Minibinder design against an actinomycete dihydrofolate reductase

The target is dihydrofolate reductase from Actinomycetes, the enzyme that reduces dihydrofolate to tetrahydrofolate.

Target sequence: MSPTSIGLIWAQTPDGVIGADNAIPWRVPEDLAYFKTVTAGHPVIMGRRTWDSLPARFRPLPERRNIVVTRQFDWSAPGAERAGSLDEALKLTAADTAWVMGGGEIYRAAMDHATELAVTEVDTRVAGDAYAPAVGPEWRVDSDSGWRESTSGLRYRWLRYVR

The starting design is a helical minibinder of 92 residues: SDLLTEEEKEEFREMMEEFREEIESPELYDALKAALDAELDKEGITLSALLDFILGMIEELYMSDSDEAARIREKLARRVQRRIRERRAAQQ

The predicted pose of the binder on its target:
Amino acid sequence: MSPTSIGLIWAQTPDGVIGADNAIPWRVPEDLAYFKTVTAGHPVIMGRRTWDSLPARFRPLPERRNIVVTRQFDWSAPGAERAGSLDEALKLTAADTAWVMGGGEIYRAAMDHATELAVTEVDTRVAGDAYAPAVGPEWRVDSDSGWRESTSGLRYRWLRYVR
Amino acid sequence: SDLLTEEEKEEFREMMEEFREEIESPELYDALKAALDAELDKEGITLSALLDFILGMIEELYMSDSDEAARIREKLARRVQRRIRERRAAQQ
């Protein structure tokens, strides 16, 4: 039992960095607006470390079911639904489109289930300790925004992959 | 990326005063001004740190659907972009 479709959403550097020290090491405010637009009205699935990294005012992310995957069976948080595994999280989102928002381990576990990737590329180089999953050759680019300049001065683009 | 001068700090305070007429909610204005003033008062504040802080304020405003938040974001964004471009030009 799974959702109607599963998408993964992340932002990365060209060399695949998605985070450092449990944080995103760049600012692209436009991508936060994009993330809100893509996930609006859909459940979001994340690992516990990603949940802990959200600013307190965004725990939970408003107007979306927040599903947190953790093996800690006694874990709970206001505004979150706990799942003991990705498979359990997917069952909780049946009859809906679900978006997986990280981190790296959850992305890799979800990749085999996904039919859509919403990937933001940020044209910068930073040292990182978390990396995006590989996007294999079976994925087709469905749309490409082209490069844009953020308020922060960084260049970025939005890519959608489908399979 | 250098320390902010007192003149630069005053420029940012004046920027916030200019927004007073654009922000309909006194509570929102007071919150934004208080946050900016507190950041400017930090010992050793650099231009890079301040611009990063203001980008964070812009991110917060993106989480609101209000027209007021959109107007404020636009004005803040233009000032940040201008200072980033000026810094880049000075470094070339």
């Amino acid at each position: 039992m799974s959702p109607t479709s599963i998408g993964l959403i992340w932002a990365q550097t060209p060399d695949g960095v998605i985070g450092a020290d449990n944080a995103i090491p760049w600012r692209v405010p436009e991508d936060l607006a994009y993330f809100k637009t893509v996930t609006a009205g859909h459940p979001v699935i994340m690992g516990r470390r990603t949940w802990d990294s959200l600013p307190a005012r965004f725990r939970p992310l408003p107007e979306r079911r927040n599903i947190v995957v953790t093996r800690q069976f006694d874990w709970s948080a206001p505004g979150a639904e706990r799942a003991g595994s990705l498979d359990e999280a997917l069952k909780l989102t049946a009859a809906d489109t679900a978006w997986v928002m990280g981190g790296g381990e959850i992305y890799r576990a979800a990749m085999d289930h996904a039919t859509e990737l919403a990937v933001t590329e940020v044209d910068t180089r930073v040292a990182g300790d978390a990396y995006a999953p590989a996007v294999g050759p079976e994925w087709r680019v469905d749309s490409d925004s082209g490069w844009r300049e953020s308020t922060s001065g960084l260049r970025y683009r939005w890519l959608r992959y489908v399979r | 990326s250098d320390l902010l001068t007192e003149e630069e700090k005053e420029e940012f305070r004046e920027m916030m005063e200019e927004f007073r007429e654009e922000i309909e909610s006194p509570e929102l204005y007071d919150a934004l001004k208080a946050a900016l003033d507190a950041e400017l008062d930090k010992e050793g504040i650099t231009l890079s740190a301040l611009l990063d802080f203001i980008l964070g304020m812009i991110e917060e405003l993106y989480m609101s659907d209000s027209d007021e938040a959109a107007r404020i974001r636009e004005k803040l964004a233009r000032r940040v972009q201008r200072r980033i471009r000026e810094r880049r030009a000075a470094q070339q």

The site on the target includes helix residues P29, E30, L32, A33 and K36, loop residues R27, R57 and F58, and a stretch from E149 to G153. The binder meets it mainly through helices 3 and 4. All structures here are predicted, and every binding outcome is computed from them rather than measured.

Each mutant is made from the best design so far, the incumbent, and compared with it. Residues belong to the binder unless assigned to the target.

Mutant 1. With Y62I in the binder, predicted affinity for the target rises. Y62, on helix 3, lies against target P29 and A33. Isoleucine keeps those contacts, reaches target L32 and adds a backbone hydrogen bond with target K36, while neighbouring M63 also meets target L32. A smaller aliphatic side chain probably lets the helix settle better onto this nonpolar patch. Y62I is carried forward.

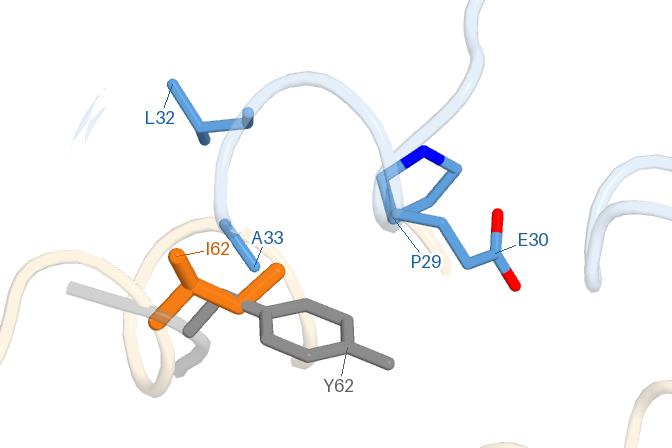
Y62I beside target P29, E30, L32 and A33, with the old side chain gray, the new one orange and target residues blue. Each close-up shows one of several predicted models, with close polar atoms joined by dashes; the description keeps to bonds found in a majority of the models.

Mutant 2. A77I is classed as strongly affinity-reducing in the prediction. Both alanine and isoleucine at this helix 4 position touch target T151, so the added bulk finds no new partner, and R85 loses its salt bridge to target E149. A branched side chain may crowd a close approach to the target. A77 stays.

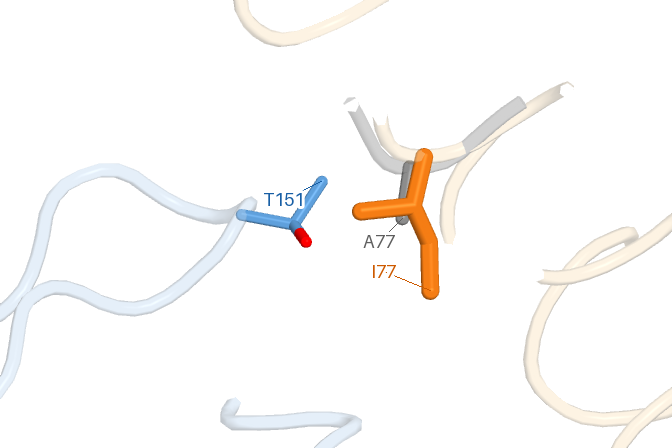
A77I next to target T151.

Mutant 3. For L55M+E59N+E60D+R85Y, predicted binding deteriorates sharply. In the incumbent, L55 rests on target P29, T151 and S152, while E59, E60 and R85 form salt bridges with target R27, R57 and E149 respectively. The mutant cannot be placed reliably on the target. Removing the charges at 59 and 85 while reshaping a nonpolar contact may be too much at once, but no single mutation can be blamed. The set is dropped.

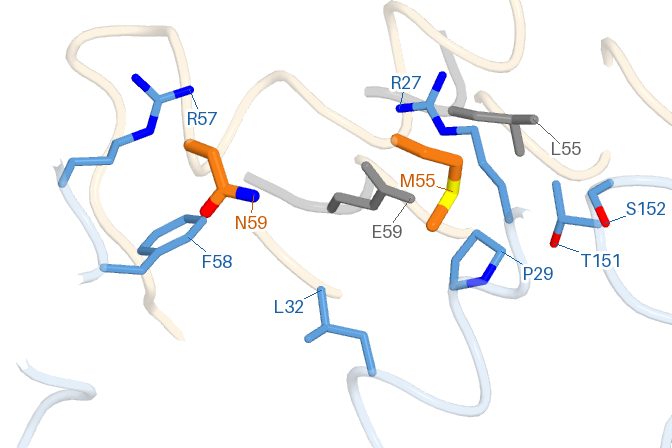
L55M and E59N laid onto the earlier design's pose, with target R27, P29, L32, R57, F58, T151 and S152.

Mutant 4. If L55S goes ahead, the incumbent is expected to remain the better binder. Leucine on helix 3 spans target P29, T151 and S152, whereas serine touches only target R27 and P29. L51 and I58 pick up contacts with target S152 and T151 respectively, but D52 loses its backbone hydrogen bond with target R27. Serine seems too small and polar to fill the space between these two parts of the site, and L55 stays.

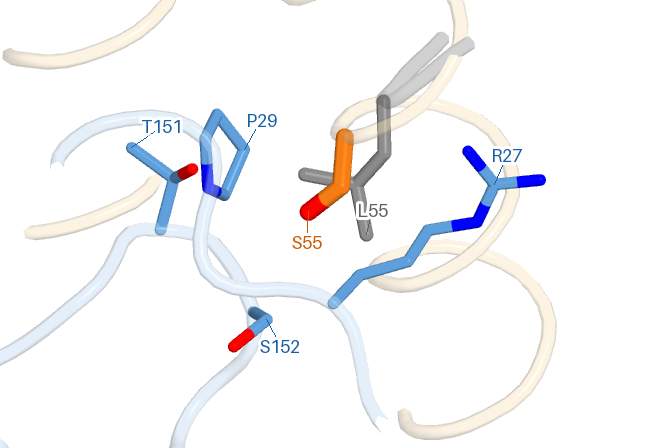
L55S among target R27, P29, S152 and T151.

Mutant 5. Putting E59G into the binder makes predicted affinity fall steeply. E59, on helix 3, pairs with target R27 and lies against target L32; with glycine, no dependable binding arrangement emerges. Glycine removes both charge and packing surface and tends to weaken helices, and any of these could contribute. E59 stays.

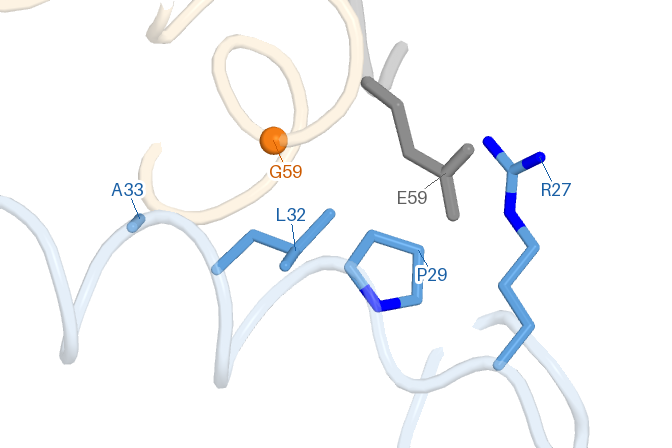
E59G near target R27, P29, L32 and A33.

Mutant 6. The computed classification of E60L is affinity-reducing. Leucine at this helix 3 position still touches target R57 but cannot form the glutamate's salt bridge. With no other contacts changing, the lost charge pairing is the likely cause. The mutation is dropped.

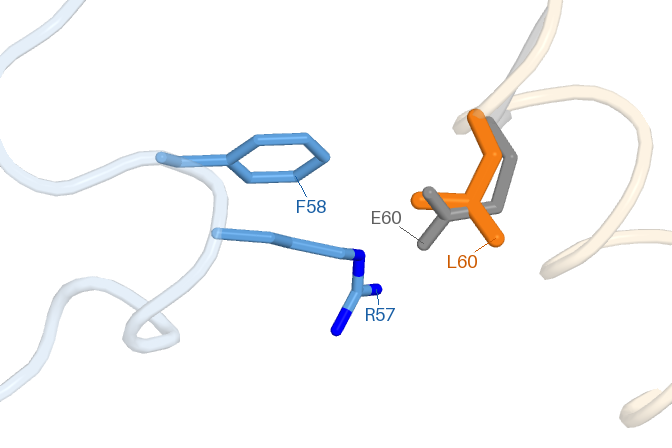
E60L beside target R57 and F58.

Mutant 7. For G56S+I72Q, modelled binding deteriorates greatly. On helix 3, serine turns a glancing contact with target R27 into a hydrogen bond. Position 72, on helix 4, has no lasting target contact in either form. Yet D65 loses its salt bridge to target K36, and V80 and Q81 lose contacts with target T151 and E149 respectively. I72 may support the binder's own fold, though the two mutations are not separated here. Neither is kept.

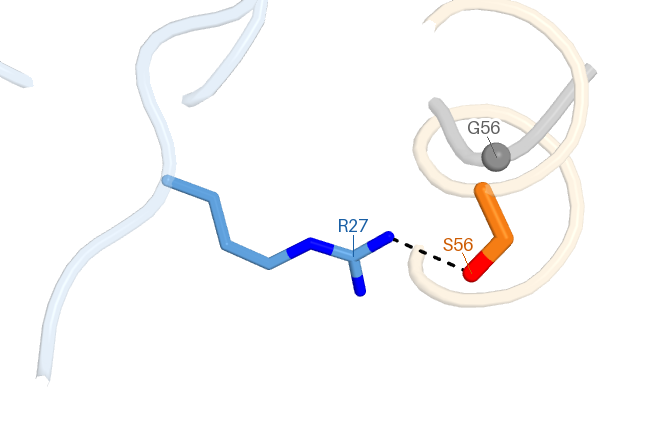
G56S next to target R27.

Mutant 8. With M16F+E74M, the incumbent is predicted to be by far the better binder. Position 16, on helix 1, stays off the interface, and M74, on helix 4, only grazes target P29 and T151, where E74 had no regular partner. V80 leaves target T151, and Q81 loses hydrogen bonds to the backbone of target E149 and S150. A rigid aromatic ring at 16 might disturb the packing of the helices, but the contacts do not settle the cause. The pair is dropped.

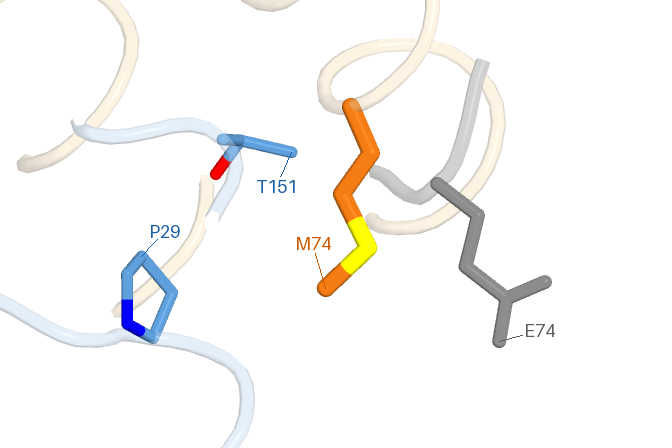
E74M with target P29 and T151, the old binder laid onto the new pose.

Mutant 9. When E60D goes into the binder, predicted affinity rises. The shorter aspartate keeps both the packing and the salt bridge with target R57. Elsewhere, D52 trades a backbone hydrogen bond with target R27 for packing, L55 leaves target P29, and Q81 loses a hydrogen bond to target E149. These shifts do not explain the gain, though the result fits a preference for an acid at 60. E60D is carried forward.

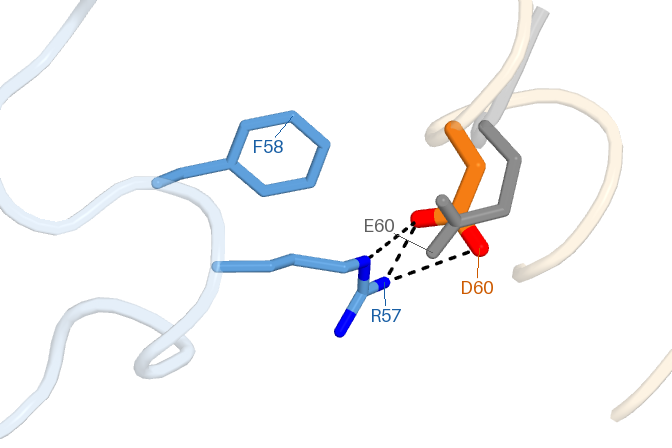
E60D beside target R57 and F58.

Mutant 10. L55V+I58A+I62N+D65E is classed as strongly affinity-reducing by the modelling. In the incumbent, L55, I58 and I62 form a nonpolar face along helix 3 that covers target R27, P29, L32, A33, T151 and S152, and D65, in the next loop, pairs with target K36. The mutant has no well-defined position on the target. Shrinking that face and making it more polar is a plausible cause, although the individual effects are unknown. The set is dropped.

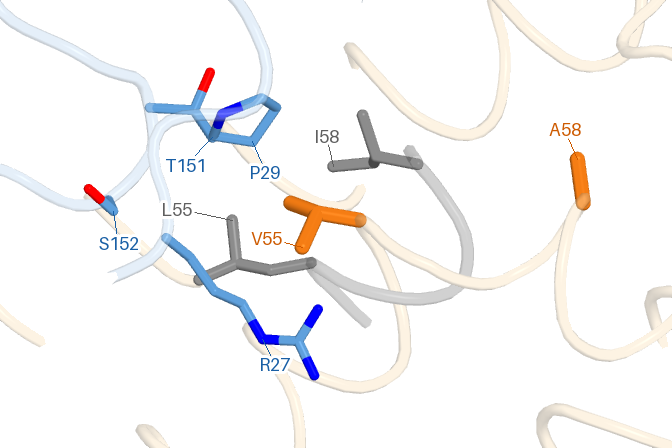
L55V and I58A laid onto the earlier design's pose, with target R27, P29, T151 and S152.

Mutant 11. For D60E+R73I, predicted binding improves. The restored glutamate pairs with target R57 just as aspartate does, and neither residue at 73, on helix 4, holds a target contact. L55 regains target P29, E59 packs against target R27 and I62 against target K36, while a few contacts go, including that of A77 with target T151. Since aspartate came out ahead in mutant 9, R73I may be helping indirectly, but it is not tested alone. Both mutations are carried forward.

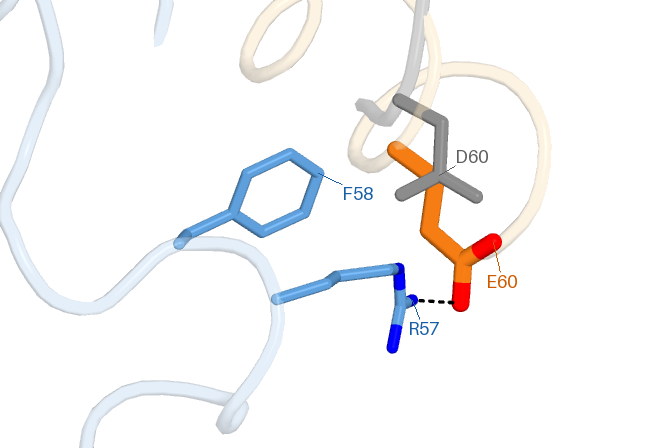
D60E beside target R57 and F58.

Mutant 12. If E59K+E74D goes ahead, the incumbent is expected to bind far better than the mutant. Lysine at 59 keeps contact with target L32 but loses target P29 and R27, and D52 and L55 also lose interactions with that arginine. D74 swaps packing on target T151 for a hydrogen bond and, like E74, sits near the similarly charged target E30. Repulsion between K59 and target R27 is the likeliest problem, though E74D may contribute. Neither is kept.

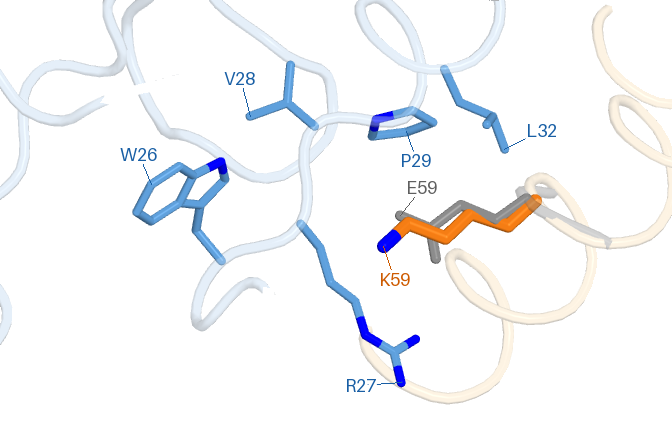
E59K near target W26, R27, V28, P29 and L32.

Mutant 13. With L51H in the binder, predicted affinity roughly holds. Leucine at this helix 3 position only brushes target T151 and S152; histidine hydrogen-bonds to the backbone of the former and packs against the latter. L55 loses target P29 and E59 loses its packing on target R27, which may offset the gain. The incumbent stays.

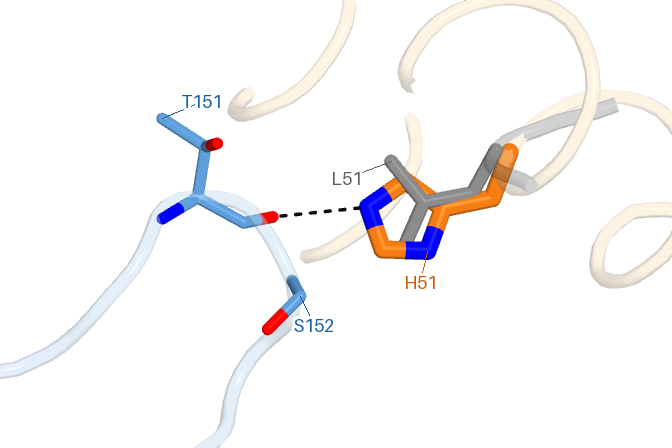
L51H next to target T151 and S152.

Mutant 14. L51Y+G56M+E59Q+R85K is computed to be about affinity-neutral. Y51 hydrogen-bonds to the backbone of target T151 and S152, and M56 lies against target R27. Q59 keeps the glutamate's packing on target R27, P29 and L32 without the salt bridge, and K85 lets go of target E149. The new contacts may balance the lost charge pairs. The charge at 59 thus looks dispensable in this setting, where a side chain of similar shape remains. The incumbent stays.

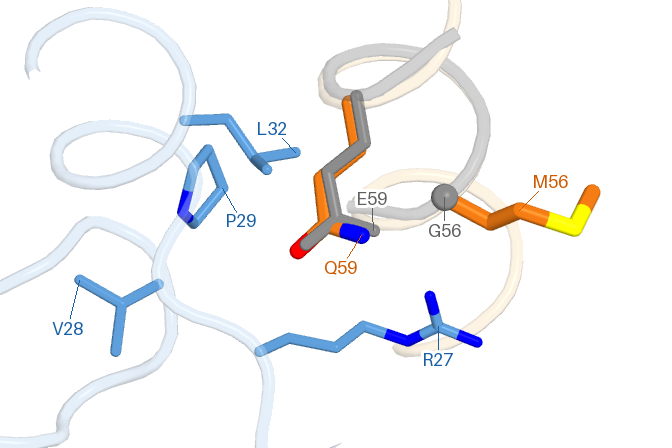
E59Q and G56M with target R27, V28, P29 and L32.

Mutant 15. For K42G+L51H+G56S+E74M, predicted binding improves. Position 42 lies in a loop and has no regular target contact before or after. H51 again engages target T151 and S152, and S56 hydrogen-bonds to target R27, although E59 loses its packing there. M74 packs against target E30 and T151, removing the like-charge pairing of E74 with target E30. No mutation can take sole credit, but the result suggests that I72Q and M16F, or the different background, account for the losses in mutants 7 and 8. All four are carried forward.

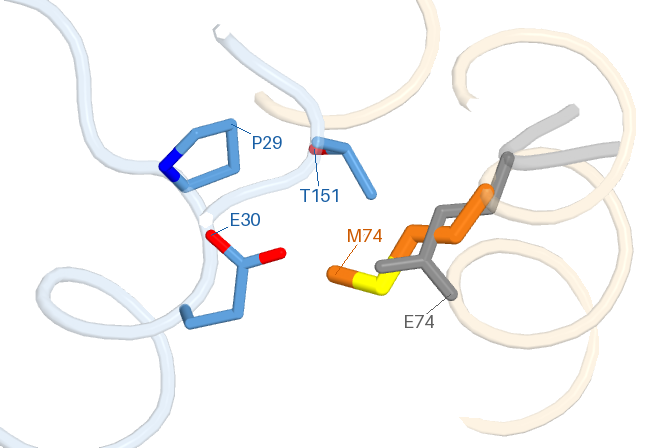
E74M beside target P29, E30 and T151.

Mutant 15 is the best design overall and is predicted to bind far better than the start, with a confidently modelled interface. It carries K42G+L51H+G56S+Y62I+R73I+E74M.

Final sequence: SDLLTEEEKEEFREMMEEFREEIESPELYDALKAALDAELDGEGITLSALHDFILSMIEELIMSDSDEAARIIMKLARRVQRRIRERRAAQQ

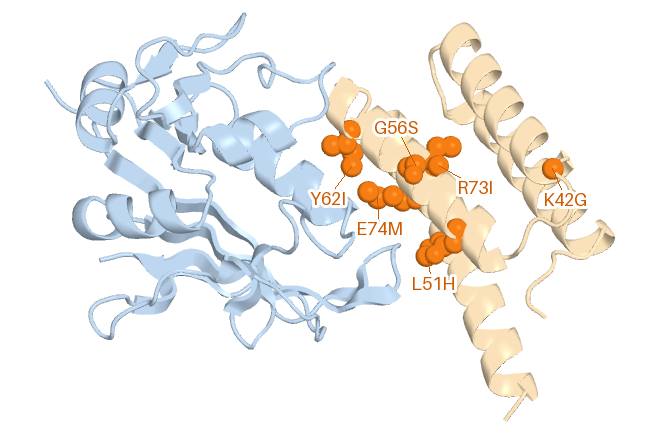
The whole final complex, with the target pale blue, the binder pale orange and side chains that differ from the start as orange spheres.

The predictions favor a nonpolar face on helix 3, with L55 spanning target R27, T151 and S152, I58 on target P29, I62 rather than tyrosine on target P29, L32 and A33, and M63 on target L32 and F58. Around it, acids meet the target's basic residues: D52 and E59 at R27, glutamate or aspartate at 60 for R57, and D65 and D67 at K36. Position 59 appears to need a long side chain without positive charge; glutamine is tolerated alongside other mutations. R85 pairs with target E149 in the best design. Hydrogen-bonding residues at 51 and 56 and methionine at 74 are favored as part of a combination.

The predictions argue against serine at 55, glycine or probably lysine at 59, leucine at 60, isoleucine at 77, and wholesale trimming of the nonpolar face. Changes to M16 and I72 also deserve caution: neither holds a target contact, yet both are altered in mutants with large predicted losses.